# Side-chain swaps in a minibinder against a PHP domain-containing protein

The target is a PHP domain-containing protein from uncultured Oscillibacter sp.

Target sequence: MESRPRVELSCHTYYSSMDGILSPQDWINIAWESGFRALAITDFQDVQAFWKAAKAVESLRREAEPEAFDFKILYGLETVLEDGCLIHLLVQNQAGLEQLYRLLEIARQDRERPFLRKTEIRAHRNGLLIGCPGMDGEVFRGIEDHLDDDSLEEIGGFYDYLSVLPPCHYQQWSKPGKDLILKISALGKRF

Starting binder sequence: SFLDLLEEIKKKGKSITTEYEGENGNKAVFIDIKPKDSNLLYIFIFILDKDDNIIGAELIIIIER

In silico complex, binder last:
Amino acid sequence: MESRPRVELSCHTYYSSMDGILSPQDWINIAWESGFRALAITDFQDVQAFWKAAKAVESLRREAEPEAFDFKILYGLETVLEDGCLIHLLVQNQAGLEQLYRLLEIARQDRERPFLRKTEIRAHRNGLLIGCPGMDGEVFRGIEDHLDDDSLEEIGGFYDYLSVLPPCHYQQWSKPGKDLILKISALGKRF
Amino acid sequence: SFLDLLEEIKKKGKSITTEYEGENGNKAVFIDIKPKDSNLLYIFIFILDKDDNIIGAELIIIIER
């Protein structure tokens, strides 16, 4: 974890839906113009944007000075655990990308809708970072359900990071989101 | 607010601010905070326009093992 660039992680939650107004190319252009040198794509249950994003980066490379161009796509996925909690999987390297595709296959086997069990994720986590979203992630739901500190510590031990959504979309989060972060802070050494 | 949360977390540890400037005058500001006696690293991210208005914000919490 210590080798992971922080700039690359800052973009991993910009894109959560394929039916939004903005395309992968629109997001890449916005990130580049805003000073970012990396963008994470974490679409829900879908990796089709990976190919489109790769094409968009190549187009940007052709327009920029080749020597100065330095932009990286972080591939990821938003999916669900068996109990419905959201989880993020972020690719660190080629081995992780292969595991992500394998997990997509597993998520669809013998299931009416895609989901993953933690045991399946553990078996295929090499090269992946496991993230907990702040609104519908397991840690947030555990705090809302008043789980004790031992249970929250166990839950948090599964994840590499927590991601809190931008406040402009969640004005109401200033109440439960602040309480969530303050509770997490109080448990900081136990994680 | 998100800024109120930042101020509360800043009280718990040293903060390091890094800025990146885009070609259109927008800026990305990263404020990293590692509280003492904690396994958590807080990364507050703000996107500013050319007039320094906040047009985006995010918080990432890294769990260091």

Every structure and every effect on binding described here is computed, not measured in an experiment.

1. Binder Asp37 grazes target Lys189, and binder Ile60 rests against target Ser163. Is predicted binding impaired by p.Asp37Ser with p.Ile60His? Yes, it is impaired, and the starting design remains the current lead. Ser37 still grazes Lys189, while His60 meets target Leu9 and hydrogen-bonds to Ser163. Binder Ala28 loses contact with target Phe36. The new polar bond may not repay the lost packing, though either swap could be responsible.

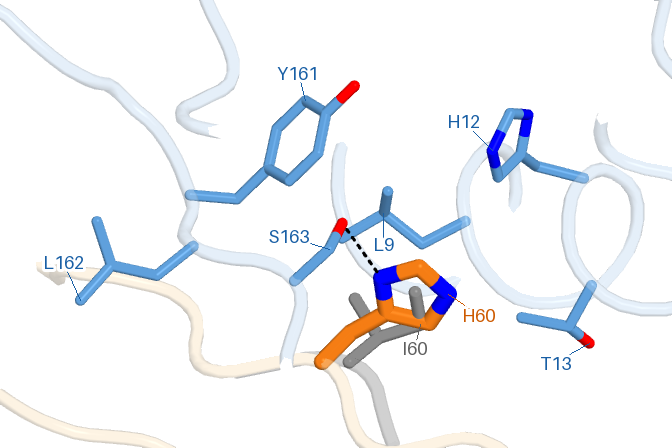
The p.Ile60His swap, with the old side chain gray, the new one orange, and target residues including Leu9 and Ser163 blue. Dashes in these pictures mark polar contacts in a single prediction; the description keeps to bonds found in a majority of the models.

2. Binder Ile63 lies against target Tyr159, Asp160, Leu162 and Phe191, sharing a backbone hydrogen bond with Asp160. Would p.Ile63Thr hurt how the binder sticks? Yes, it is predicted to hurt badly. The mutant cannot be placed reliably on the target, so its contacts are unknown. Threonine is probably too small and polar for this largely hydrophobic patch.

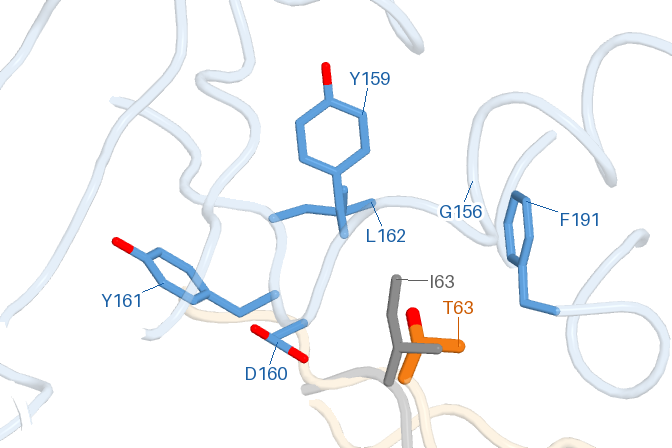
The p.Ile63Thr mutant laid onto the earlier pose, near target Tyr159, Asp160, Leu162 and Phe191.

3. Binder Asn26 touches target Ser34, while binder Arg65 touches target Gly157 and hydrogen-bonds to the backbone of Gly156 and Tyr159. Which word fits modelled binding after p.Asn26Thr with p.Arg65Leu: stronger or weaker? Weaker, by a wide margin. No dependable bound arrangement emerges. Leucine's side chain cannot donate arginine's hydrogen bonds, a plausible cause, although Thr26 may contribute.

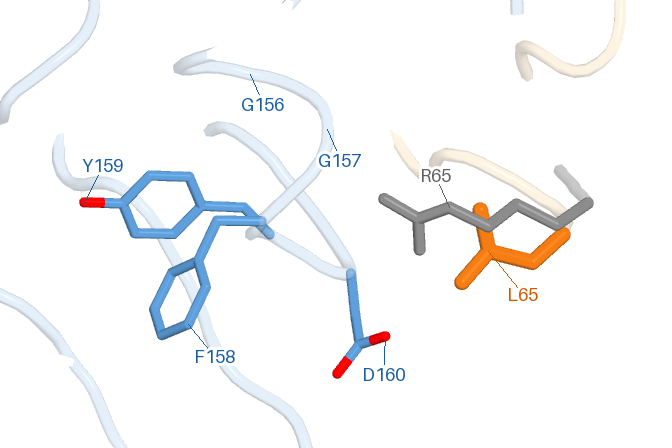
The p.Arg65Leu swap beside target Gly156, Gly157 and Tyr159.

4. Binder Tyr42 leans on Ser185 in a target helix. Is it true that p.Tyr42Asp would leave binding unaffected? No, predicted binding drops sharply. The mutant's position on the target is uncertain. Replacing a broad ring with a short, charged side chain probably removes packing and makes the site costly to bury.

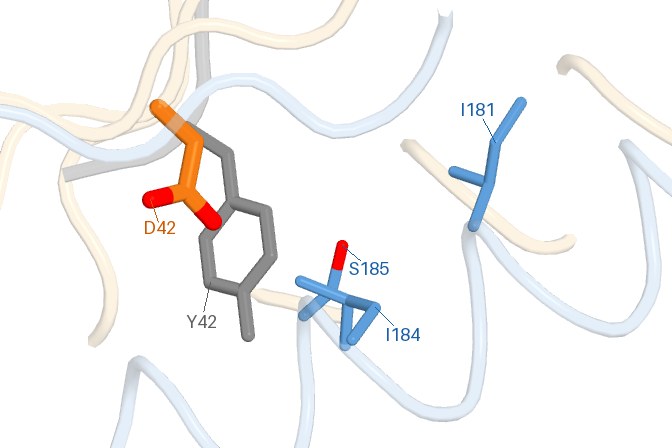
The p.Tyr42Asp swap beside target Ile181, Ile184 and Ser185.

5. Binder Ile43 brushes target Arg6, and binder Ile62 brushes target Asp160 and Tyr161. Does p.Ile43Lys with p.Ile62Gln make a better binder than the current lead? Yes, it is predicted to be better, and both swaps carry forward. Lys43 only skims target Val7, and Gln62 keeps the same faint contacts. Binder Asn26 gains a hydrogen bond to target Ser34, while binder Ile63 loses target Leu162. These contacts do not clearly explain the gain.

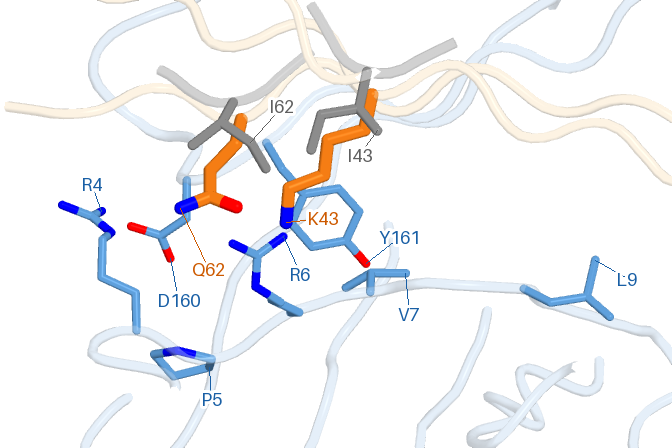
The p.Ile43Lys and p.Ile62Gln swaps with target Arg6, Val7, Asp160 and Tyr161.

6. In the current lead, binder Arg65 touches target Gly157 and hydrogen-bonds to the backbone of Gly156, Tyr159 and Phe191. Is binding impaired by p.Arg65Trp? Yes, the prediction is severely impaired binding. There is no trustworthy model of the new contacts. A rigid indole with one donor presumably cannot replace arginine's reach to several backbone carbonyls.

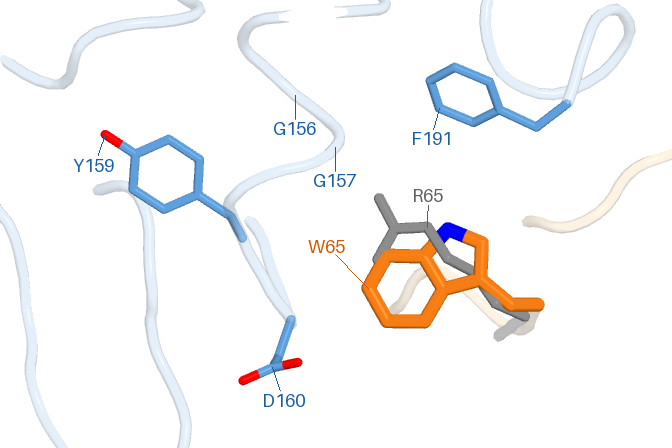
The p.Arg65Trp swap among target Gly156, Gly157, Tyr159 and Phe191.

7. Glu58, on the binder's fourth strand, hydrogen-bonds to the side chain and backbone of target Ser10 and touches Leu165. Would p.Glu58His hurt the binder's grip? Yes, it is expected to. His58 rests on target Leu9 instead. Binder Ile63 picks up target Tyr161, but binder Asn26 loses its bond to target Ser34. Giving up the carboxylate's bonds to Ser10 is a likely cost.

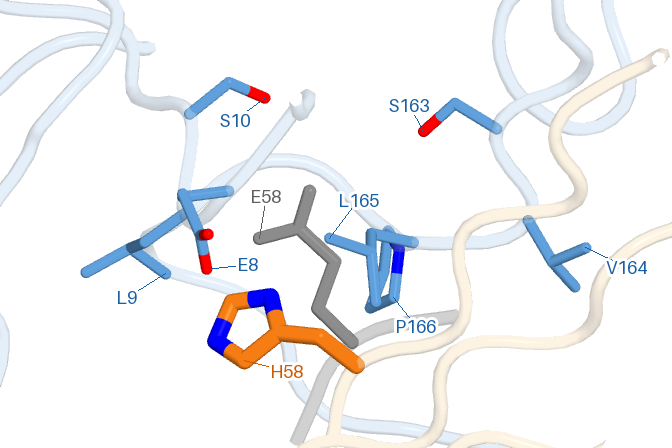
The p.Glu58His swap with target Leu9, Ser10 and Leu165.

8. In the current lead's helix, Phe2 has no consistent target contact, and Asp4 just reaches target Lys178. Is predicted binding stronger or weaker with p.Phe2Tyr and p.Asp4Arg? Weaker. Tyr2 settles against target Leu165 and Trp173, and binder Gln62 bonds to the backbone of target Pro5. However, Arg4 puts positive charge near Lys178, and binder Leu5 loses target Leu182. Repulsion may outweigh the added contacts, but the swaps are not tested separately.

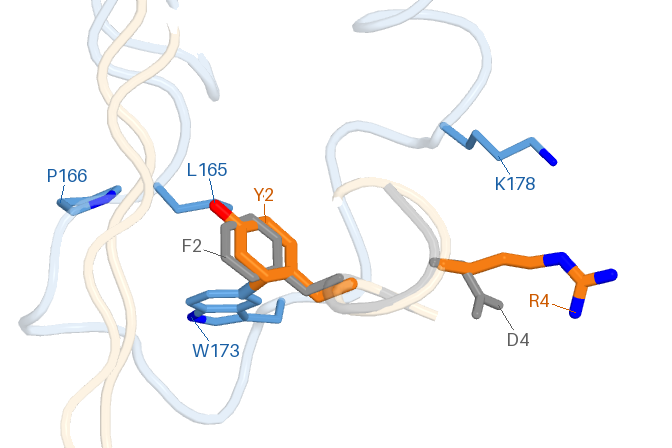
The p.Phe2Tyr and p.Asp4Arg swaps with target Leu165, Trp173 and Lys178.

9. Binder Ile60 lies against target Tyr161 and Ser163, while binder Gln62 skims target Asp160 and Tyr161. Is it true that p.Ile60Gly with p.Gln62Ala would leave binding unchanged? No, computed binding falls steeply. No reliable complex is obtained. Glycine removes a packing side chain and may loosen the strand that pairs with the target, though Ala62 could share the blame.

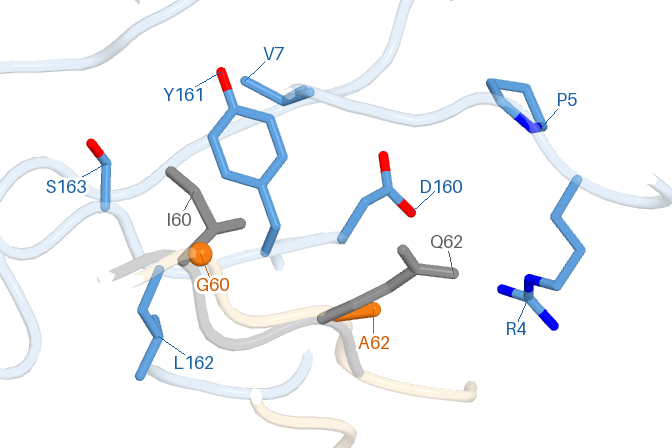
The p.Ile60Gly and p.Gln62Ala mutant laid onto the earlier pose, near target Asp160, Tyr161 and Ser163.

10. Binder Arg65 still bonds to the target backbone at Gly156, Tyr159 and Phe191. Is the p.Arg65Tyr mutant a better binder than the current lead? No, it is predicted to be far poorer. Its placement is unresolved. Like leucine and tryptophan, tyrosine lacks arginine's charge and multiple donors, suggesting that bulk alone does not suit this site.

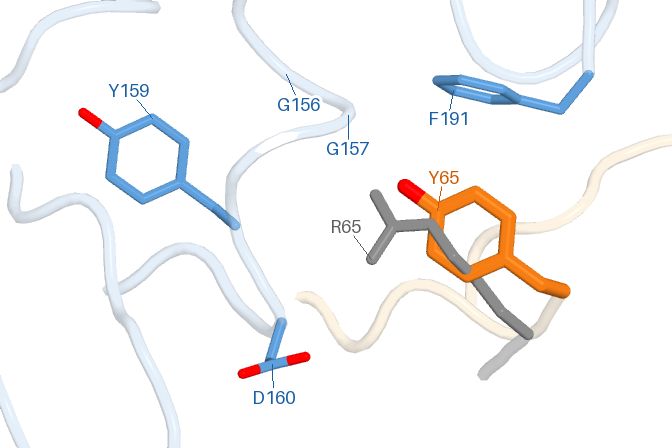
The p.Arg65Tyr swap among target Gly156, Gly157, Tyr159 and Phe191.

11. Ala28, on the binder's second strand, shares a backbone hydrogen bond with target Ser34 and nestles against Gly35 and Phe36. Is modelled binding impaired by p.Ala28Phe? Yes, it is. Phe28 contacts target Ile30 instead, and binder Asn24 and Asn26 lose target Glu33 and Ser34, respectively. The ring seems too large for the close approach that alanine allows.

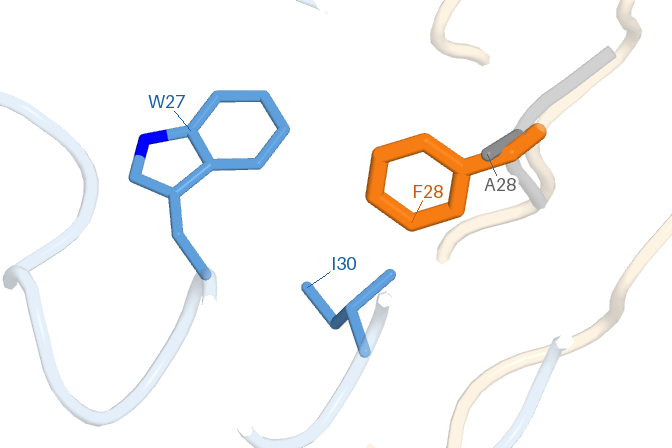
The p.Ala28Phe swap near target Trp27 and Ile30, with the old binder laid onto the new pose.

12. Binder Tyr42 now both touches and hydrogen-bonds to target Ser185. Would p.Tyr42Phe hurt how the binder sticks? No, it is actually predicted to help, and this mutant becomes the current lead. Phe42 keeps the packing without the bond, and binder Lys12 also reaches Ser185. Together with the aspartate result, this suggests that the ring matters and the hydroxyl is dispensable.

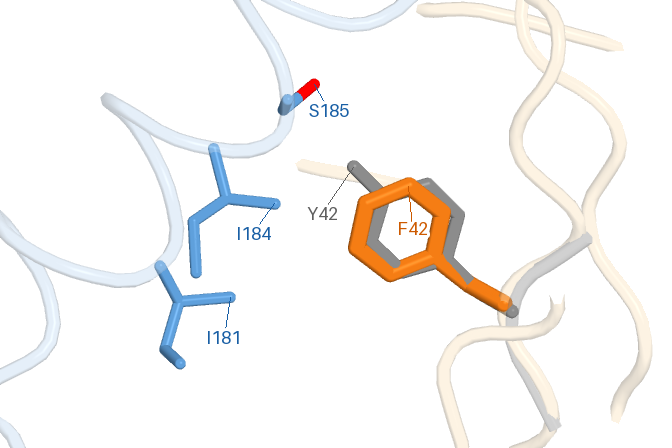
The p.Tyr42Phe swap beside target Ile181, Ile184 and Ser185.

13. Binder Asn26 touches target Ser34, and binder Leu40 sits among target Ile184, Gly188 and Phe191. Which describes expected binding after p.Asn26Gln with p.Leu40Gln: stronger or weaker? Much weaker. Gln26 hardly reaches Ser34. Gln40 bonds to the Ile184 backbone but packs only against Gly188. Binder Phe2 and Tyr20 gain contacts, while binder Asn24 and Ala28 lose some and Asn39 loses its backbone bond to target Gly188. Lost hydrophobic packing at position 40 is a plausible cause, but neither swap is isolated.

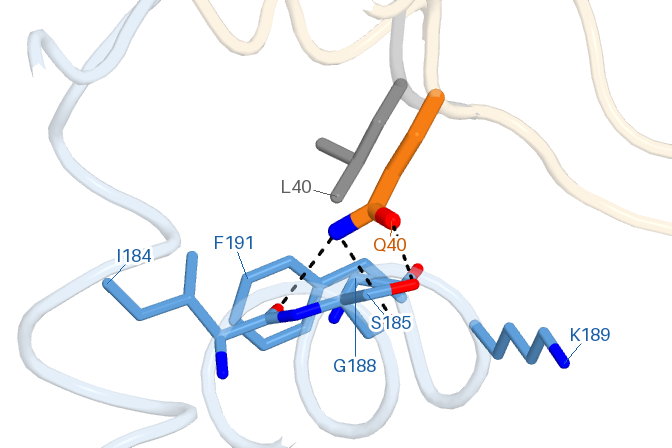
The p.Leu40Gln swap among target Ile184, Gly188 and Phe191.

14. Ile47, on the binder's third strand, rests on target Phe36. Is it true that p.Ile47Lys would leave binding unaffected? No, predicted binding rises, and the swap joins the current lead. Lys47 still lies against Phe36, probably using its hydrocarbon stem. Binder Glu8 gains a salt bridge to target Lys178 and contact with Leu182, binder Ile60 meets target Leu9, and binder Lys12 leaves target Ser185. The benefit may therefore be indirect.

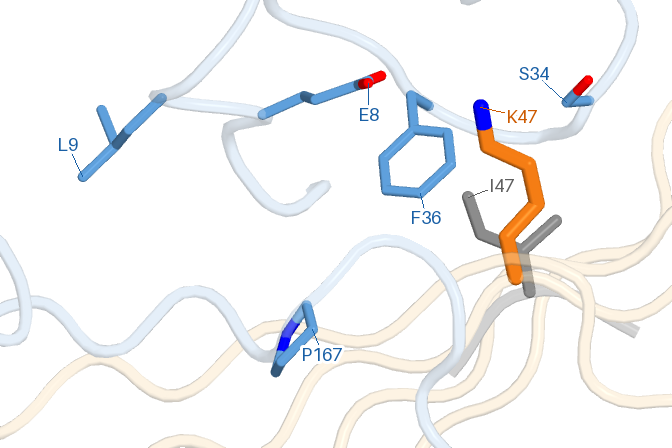
The p.Ile47Lys swap with target Glu8, Leu9, Ser34 and Phe36.

15. Binder Asp4 grazes target Lys178, and binder Gln62 grazes target Asp160 and Tyr161. Does p.Asp4Ser with p.Gln62Ile outdo the current lead? Yes, it is the better predicted binder, and both swaps are kept. Ser4 hydrogen-bonds to Lys178, while the restored Ile62 remains peripheral. Binder Leu59 adds a backbone bond to target Leu165. Binder Tyr20, Asn24 and Asn26 lose packing, and binder Glu23 nears the like-charged target Glu33. The new bonds may outweigh these costs, though neither swap earns sole credit.

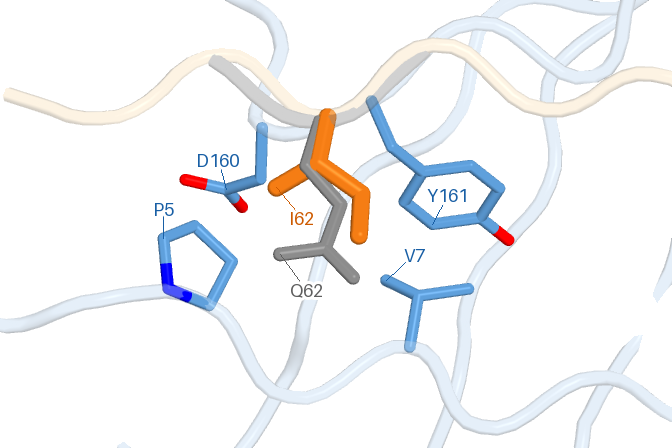
The p.Gln62Ile swap with target Pro5, Val7, Asp160 and Tyr161.

The best design overall carries p.Asp4Ser, p.Tyr42Phe, p.Ile43Lys and p.Ile47Lys, and is predicted to bind far better than the start.

Final binder sequence: SFLSLLEEIKKKGKSITTEYEGENGNKAVFIDIKPKDSNLLFKFIFKLDKDDNIIGAELIIIIER

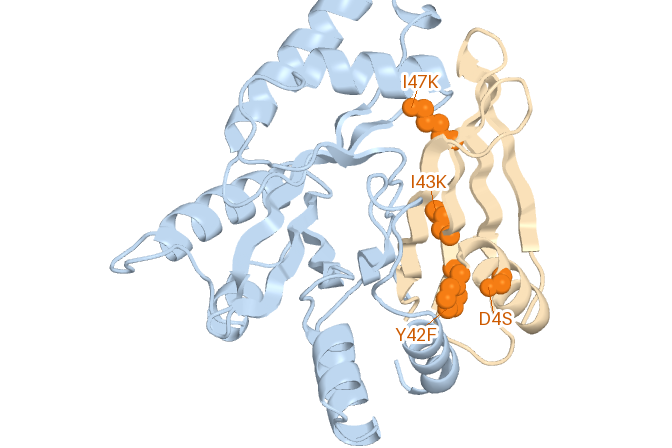
The whole final complex, with the target pale blue, the binder pale orange, and side chains that differ from the start as orange spheres.

The predictions favor a hydrophobic binder strand, Leu59 through Ile63, whose backbone pairs with target Asp160, Leu162, Val164 and Leu165, followed by Arg65 to bond with the target backbone. Against the target's Lys178 to Phe191 stretch, they favor nonpolar Leu5, Leu40 and Phe42, with Ser4 and Glu8 as polar partners for Lys178. Near target Ser34 and Phe36, they favor a small residue at binder position 28 and lysine at 47.

They disfavor threonine at binder position 63, aspartate at 42, histidine at 58, a bulky ring at 28 and aromatic replacements for Arg65. On the less certain evidence of paired swaps, they also argue against arginine at 4, glutamine at 40, glycine or histidine at 60, and leucine at 65.